# Nanobody variants against a Streptomyces Activator of Hsp90 ATPase 1 family protein

The target was an Activator of Hsp90 ATPase 1 family protein from Streptomyces.

Target sequence: MTTTLPLRAHVADGRYTVSTIELVDPMPDGMAFETMVFDTIVDDEVDSRRYRTSTEAVSGHAAFLREIQLIEDALAP

Starting nanobody, numbered sequentially along the chain: QLQLVESGGGLVQAGGSMRLSCAASRNISFMPVGWHRQAPGKQRELVAKIRYERPDYADSVKGRFTISRDNTKNTVYLQMNSLKVEDTAVYYCAAFYSIKKVFWWGQGTQVTVSS

Predicted complex (target, then binder):
């Protein structure tokens, strides 16, 4: 199964948006892909991660969704 | 609940080595993890951190300390070599959830370096 970038998803009842893209201008260290996490309530970026390969980026995107949901569930009253 | 438990501290002679462990109660591979230390009368300072296999060190410990992570054991290590008396402190493990800016801290482990 091949997953194509960009990817975008919502997590924690839509509080956060996770967006993963291929960068237009790769970084000098070979980082060519980025996940950005936005908090839709404060309208701001709250985390990010860069990757060298699209395979890493797709895996990282899924990890953000899973881990954010788990931690947010653990922090909920 | 995330819980962090440090171990491996104790008494060691200057020039010696010691390895600290920070065991997490759940997967923390997603989170930045750092070692901080606090000597008597001083502010707590970051010593080393690791995120996504990328370590970073305070200048005072570069070349002597190595942070590493074993994600299969949910454990982060601090290998301390060439220890000096000024490395004497309580060492704390911390995991950081950047999205909510929340830290989880361990209880600390005492490292005492004698001359």
């Amino acid at each position: 199964m091949t997953t194509t970038l960009p990817l975008r998803a919502h997590v924690a009842d839509g509080r956060y948006t996770v967006s993963t893209i291929e960068l237009v201008d790769p970084m000098p260290d070979g980082m060519a892909f980025e996940t950005m996490v936005f908090d839709t309530i404060v309208d701001d970026e709250v985390d990010s991660r860069r990757y060298r390969t699209s395979t890493e980026a797709v895996s990282g995107h899924a990890a953000f969704l899973r881990e954010i949901q788990l931690i947010e569930d653990a922090l909920a009253p | 609940q995330l819980q962090l438990v440090e171990s491996g501290g104790g008494l060691v002679q200057a020039g010696g080595s010691m390895r600290l462990s920070c065991a997490a109660s759940r997967n923390i591979s997603f989170m930045p993890v750092g070692w901080h230390r606090q000597a008597p009368g001083k502010q707590r300072e970051l010593v080393a951190k690791i995120r996504y296999e990328r370590p970073d060190y305070a200048d005072s410990v570069k070349g002597r300390f190595t942070i590493s992570r074993d994600n299969t054991k949910n454990t982060v290590y601090l290998q301390m070599n060439s220890l000096k008396v000024e490395d004497t402190a309580v060492y704390y493990c911390a995991a950081f959830y950047s999205i909510k800016k929340v830290f989880w801290w361990g209880q600390g482990t005492q490292v005492t370096v004698s001359s």

All structures and binding effects described here were computed rather than measured.

## 1. I99S

The first mutant put serine at binder I99, a CDR3 residue that nestled against target Y16, V46, D47 and I68. The change decreased predicted affinity, and the starting design remained the current lead. No reliable pose emerged, but serine was probably too small and polar for this largely hydrophobic patch.

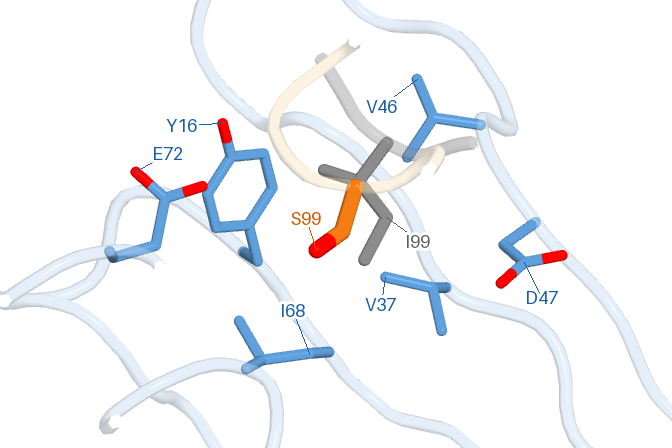
I99S overlaid on the earlier pose, with the old side chain gray, the new one orange and target residues, including Y16, V46 and I68, blue. Each close-up shows one of several predicted models, with close polar atoms joined by dashes; the text counts only contacts that most of the models share.

## 2. R26D

R26D reversed the charge of a CDR1 residue that only grazed target L70 and I71. Predicted engagement of the target waned. The mutant could not be placed with confidence, although repulsion between aspartate and nearby target E67 was a plausible cause.

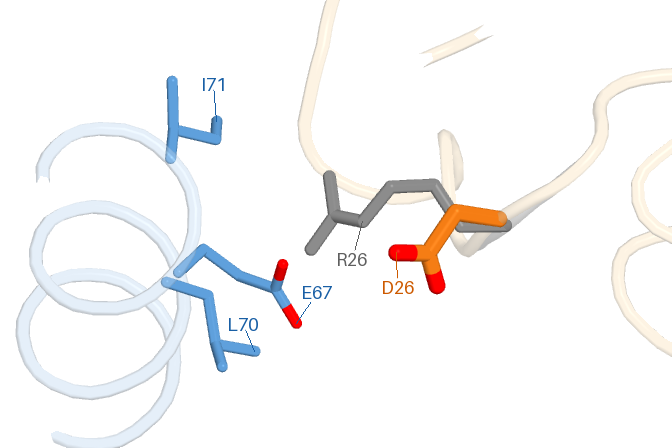
R26D overlaid on the earlier pose, with target E67, L70 and I71.

## 3. I99L

Leucine replaced its isomer at binder I99, which contacted target Y16, V46, D47 and I68. As a result, predicted affinity was lost. The binding mode was uncertain, but since leucine is also hydrophobic, the patch seemed sensitive to the branching of the side chain.

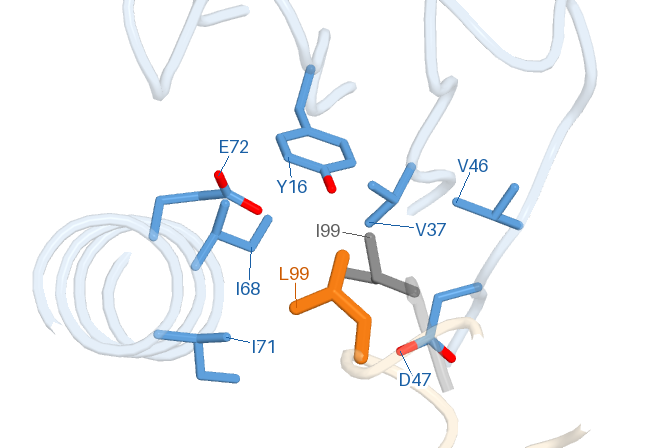
I99L among target residues including Y16, V46, D47 and I68.

## 4. F30Y

F30Y added a hydroxyl to the CDR1 ring that lay against target F64 and E67. In the model, this made the binder less sticky toward the target. No dependable pose was obtained; the hydroxyl may have crowded the target helix or been costly to bury.

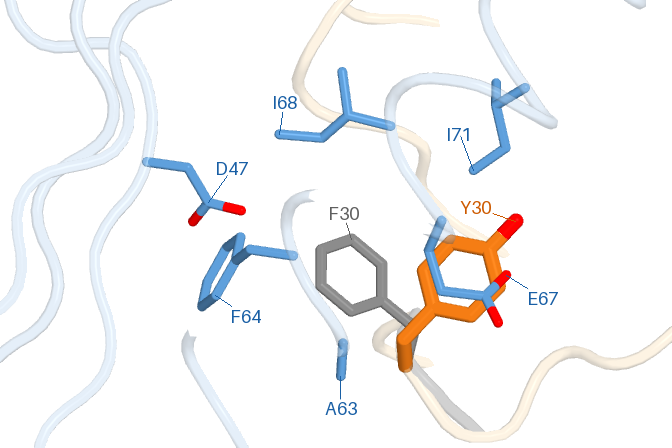
F30Y overlaid on the earlier pose, near target F64, E67 and I71.

## 5. R51I

Binder R51 in CDR2, which formed a salt bridge with target D47, became isoleucine. The change lowered computed affinity. The new contacts could not be established, but isoleucine cannot pair with a carboxylate, making loss of the bridge the likely cause.

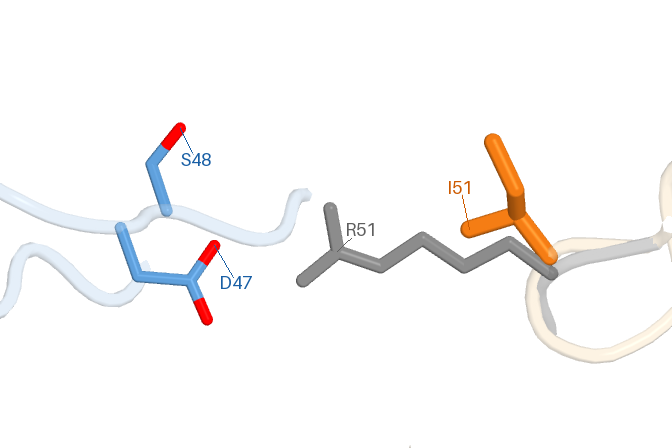
R51I overlaid on the earlier pose, with target D47 and S48.

## 6. P55T

P55T replaced a CDR2 proline that had no lasting contact with the target. Modelled engagement intensified, and this mutant became the current lead. T55 made no consistent contact either, so the contacts did not explain the gain. Removing proline's backbone constraint may have let the loop settle more favorably.

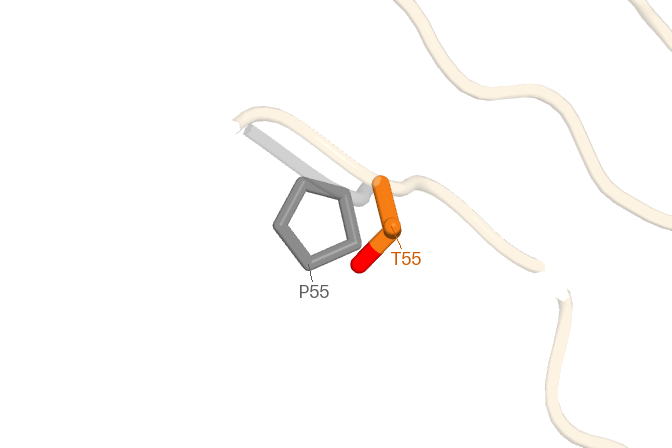
P55T, with no target residue near enough to be drawn.

## 7. F30M

Methionine replaced binder F30, which in the current lead touched target F64, E67 and I71. Much predicted affinity was lost as a result. The complex was poorly defined, but a flexible chain presumably covered the helix less well than a flat, rigid ring.

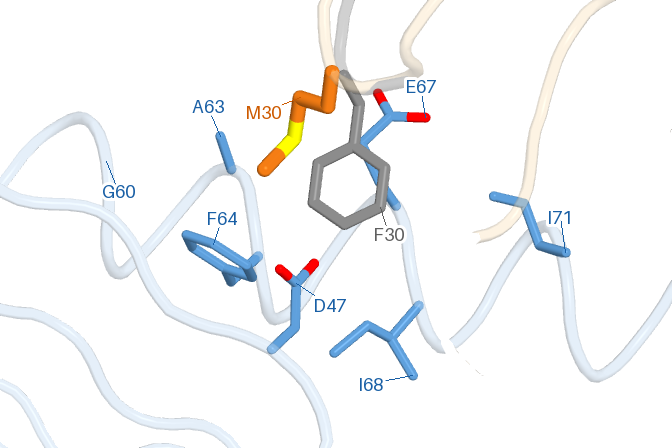
F30M overlaid on the earlier pose, near target F64, E67 and I71.

## 8. M31L

Binder M31, a CDR1 residue resting on target I71, was changed to leucine. The mutation was predicted to make the binder stickier, and M31L/P55T became the current lead. L31 only brushed I71, while binder S98 lost its hydrogen bond to target D47 and binder W104 its contact with target L75. These losses left the improvement unexplained.

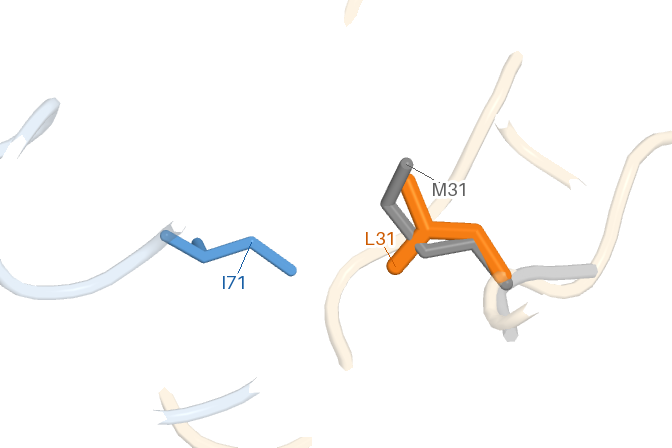
M31L beside target I71.

## 9. E53D

E53D shortened an acidic CDR2 residue that lightly touched target R49. The change left predicted affinity about the same and was not kept. D53 had no persistent target contact, suggesting that the original one contributed little.

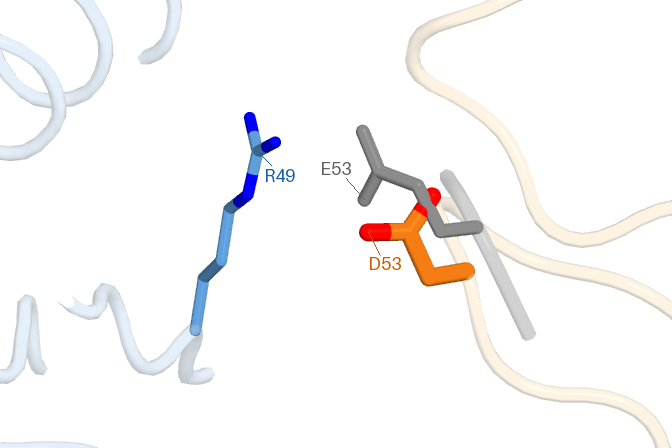
E53D beside target R49.

## 10. S98G

S98G removed a CDR3 side chain in marginal contact with target V46 and D47. Computed engagement waned sharply, and no trustworthy pose was found. So light a contact hardly accounted for the effect; glycine may instead have loosened the loop that positioned binder Y97, I99 and K100.

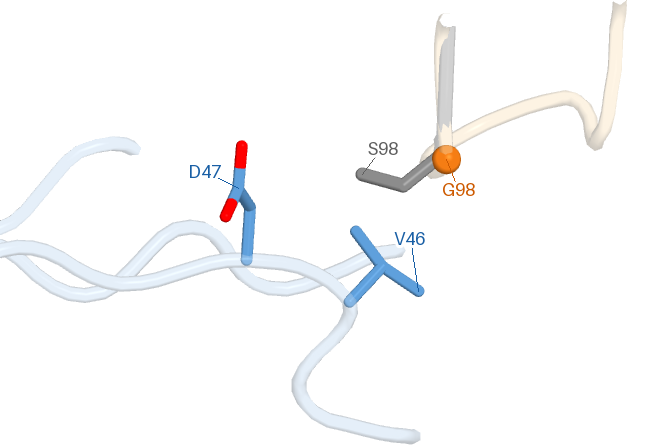
S98G with target V46 and D47.

## 11. R51Q

Glutamine replaced binder R51, the salt-bridge partner of target D47. A large loss of predicted affinity resulted. Q51 held no steady contact, and binder F30 parted from target F64, although binder S98 regained its hydrogen bond to D47. Together with R51I, this suggested that the position needed positive charge, for which polarity alone was no substitute.

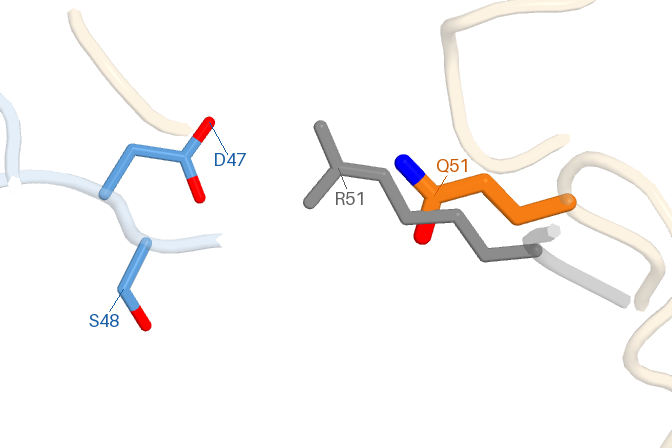
R51Q with target D47 and S48.

## 12. F30Y

F30Y was next made in the M31L/P55T background, where the binder's phenylalanine met target F64, E67 and I71. It rendered the modelled binder far less sticky. The pose was again unresolved, but the results in both backgrounds pointed to a site that tolerated a ring hydroxyl poorly.

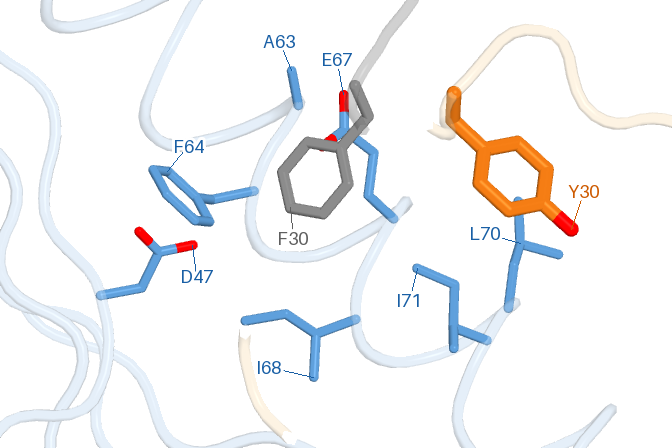
F30Y among target residues including F64, E67 and I71.

## 13. K100W

Tryptophan replaced binder K100 in CDR3, which lay against target E72 and L75, formed a salt bridge with E72 and sat near the like-charged target R15. The change greatly decreased expected affinity. No clear binding mode emerged. Losing the bridge and adding bulk probably outweighed any relief of repulsion from R15.

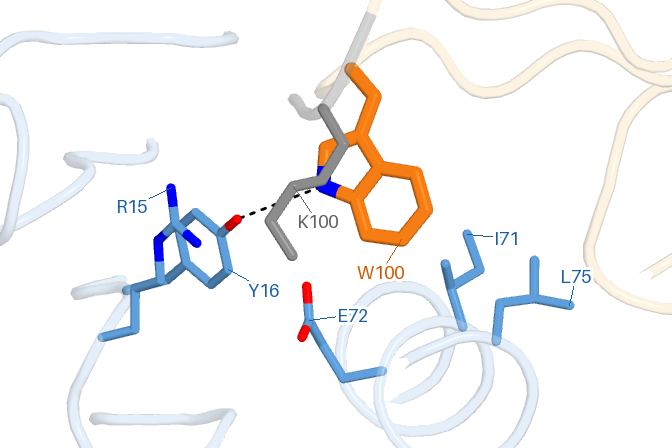
K100W near target R15, E72 and L75.

## 14. Y97F

Y97F removed the hydroxyl from a CDR3 tyrosine that covered target I71, E72 and L75 and hydrogen-bonded to E72. Predicted engagement weakened. The binder shifted, bringing F97 against target E67, L70 and I71. Binder F30 traded target F64 and I71 for R66 and L70, binder L31 reached target E67, and binder R51 lost its bridge to target D47. The hydroxyl thus appeared to help hold the nanobody in register along the helix.

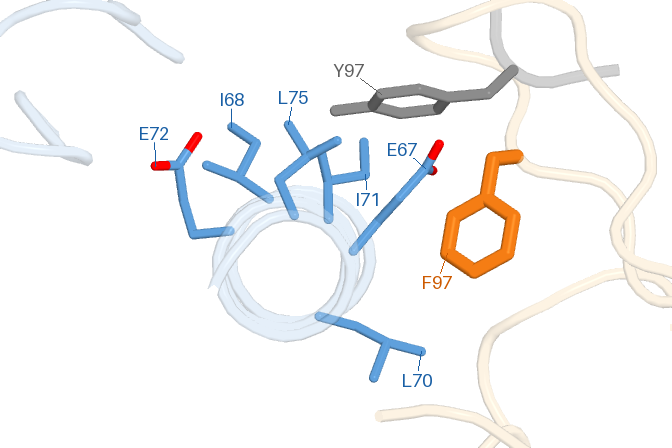
Y97F near target E67, L70, I71, E72 and L75.

## 15. Y52L

Leucine replaced binder Y52, a CDR2 residue that leaned on target R49. Computed affinity fell steeply as a result. The mutant's placement was uncertain, but leucine probably could not reproduce the broad aromatic face that tyrosine offered the arginine.

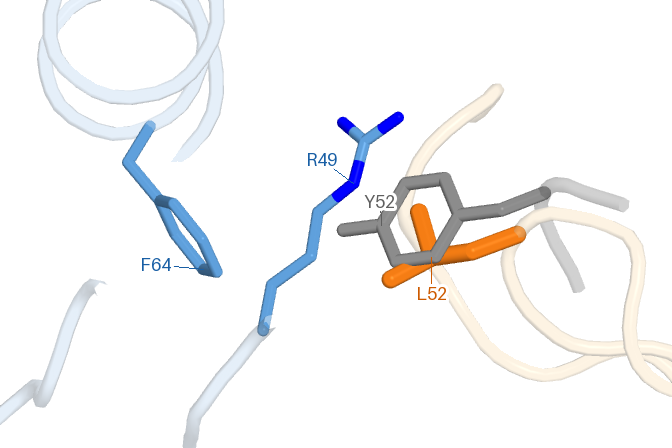
Y52L with target R49 and F64.

## 16. I99D

I99D introduced a negative charge where the binder's isoleucine met target Y16, V46, D47 and I68. The binder was predicted to become much less sticky, and it had no well-defined pose. Aspartate would likely be costly to bury in this patch and be repelled by target D47 and E72.

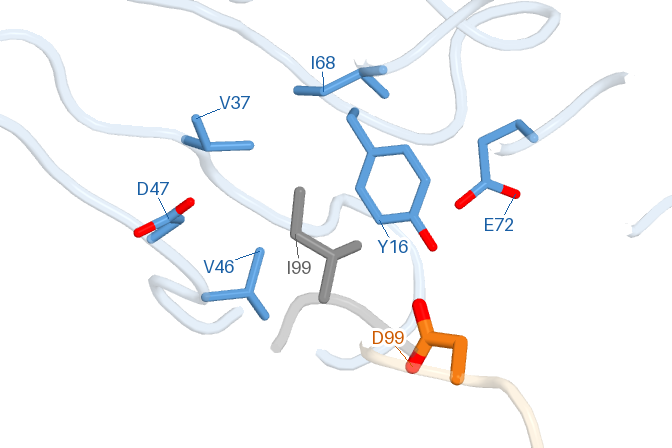
I99D overlaid on the earlier pose, near target Y16, V46, D47, I68 and E72.

## 17. S98K

Lysine replaced binder S98, which only skimmed target V46 and D47. The change increased predicted affinity, and the mutant became the current lead. K98 packed against D47, while binder K100 lost contact with target L75. The longer, positive side chain may have suited this acidic spot, although no salt bridge was modelled for it.

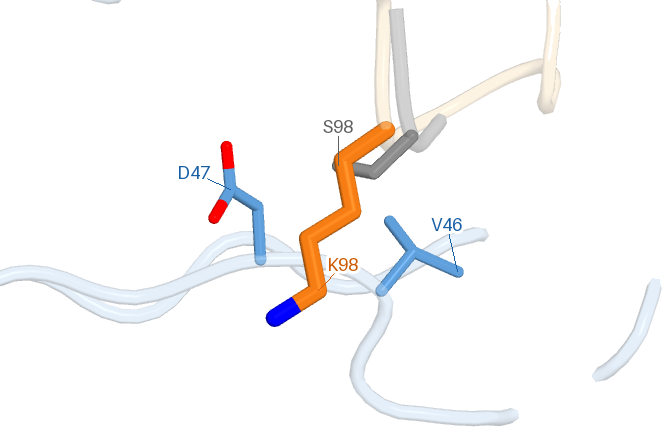
S98K with target V46 and D47.

## Final design

The best design was M31L/P55T/S98K, whose predicted binding was far better than that of the starting nanobody.

Final sequence: QLQLVESGGGLVQAGGSMRLSCAASRNISFLPVGWHRQAPGKQRELVAKIRYERTDYADSVKGRFTISRDNTKNTVYLQMNSLKVEDTAVYYCAAFYKIKKVFWWGQGTQVTVSS

Its interface was modelled with confidence. Alongside the contacts of binder F30, R51, Y52 and Y97 through K100, it included a salt bridge from binder R26 to target E67 and packing of binder V102 against target L75.

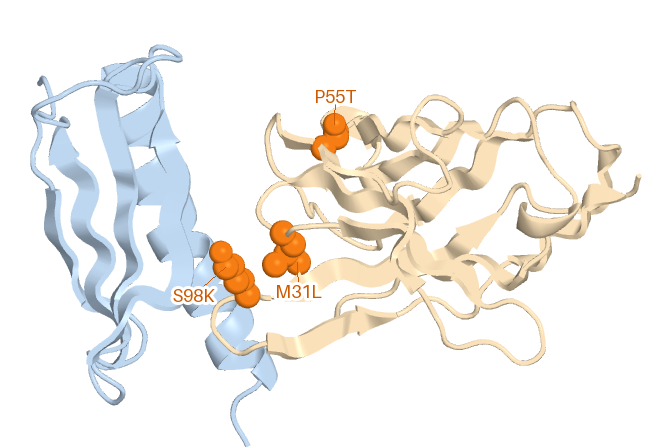
The final complex, with the target pale blue, the binder pale orange and the side chains changed by M31L/P55T/S98K as orange spheres.

## What the target wants from a binder

The predictions favored closely fitted hydrophobic and aromatic side chains. Binder I99 covered the patch around target Y16, V46 and I68, while binder F30 and Y97 lay along the target helix, the tyrosine also hydrogen-bonding to target E72. Binder Y52 supplied a ring against target R49.

They also favored positive residues opposite the target's acids: binder R51 and K98 at target D47, K100 at target E72 and R26 at target E67. Leucine at binder position 31 and threonine at 55 helped for reasons the contacts did not reveal.

The binder changes to avoid, by these predictions, were aspartate at 26 or 99, uncharged replacements at 51 or 100, glycine at 98, serine at 99 and loss of the ring at 30 or 52. Even the conservative I99L, F30Y and Y97F were disfavored, suggesting that exact shape and hydroxyl placement mattered beyond the general class of side chain.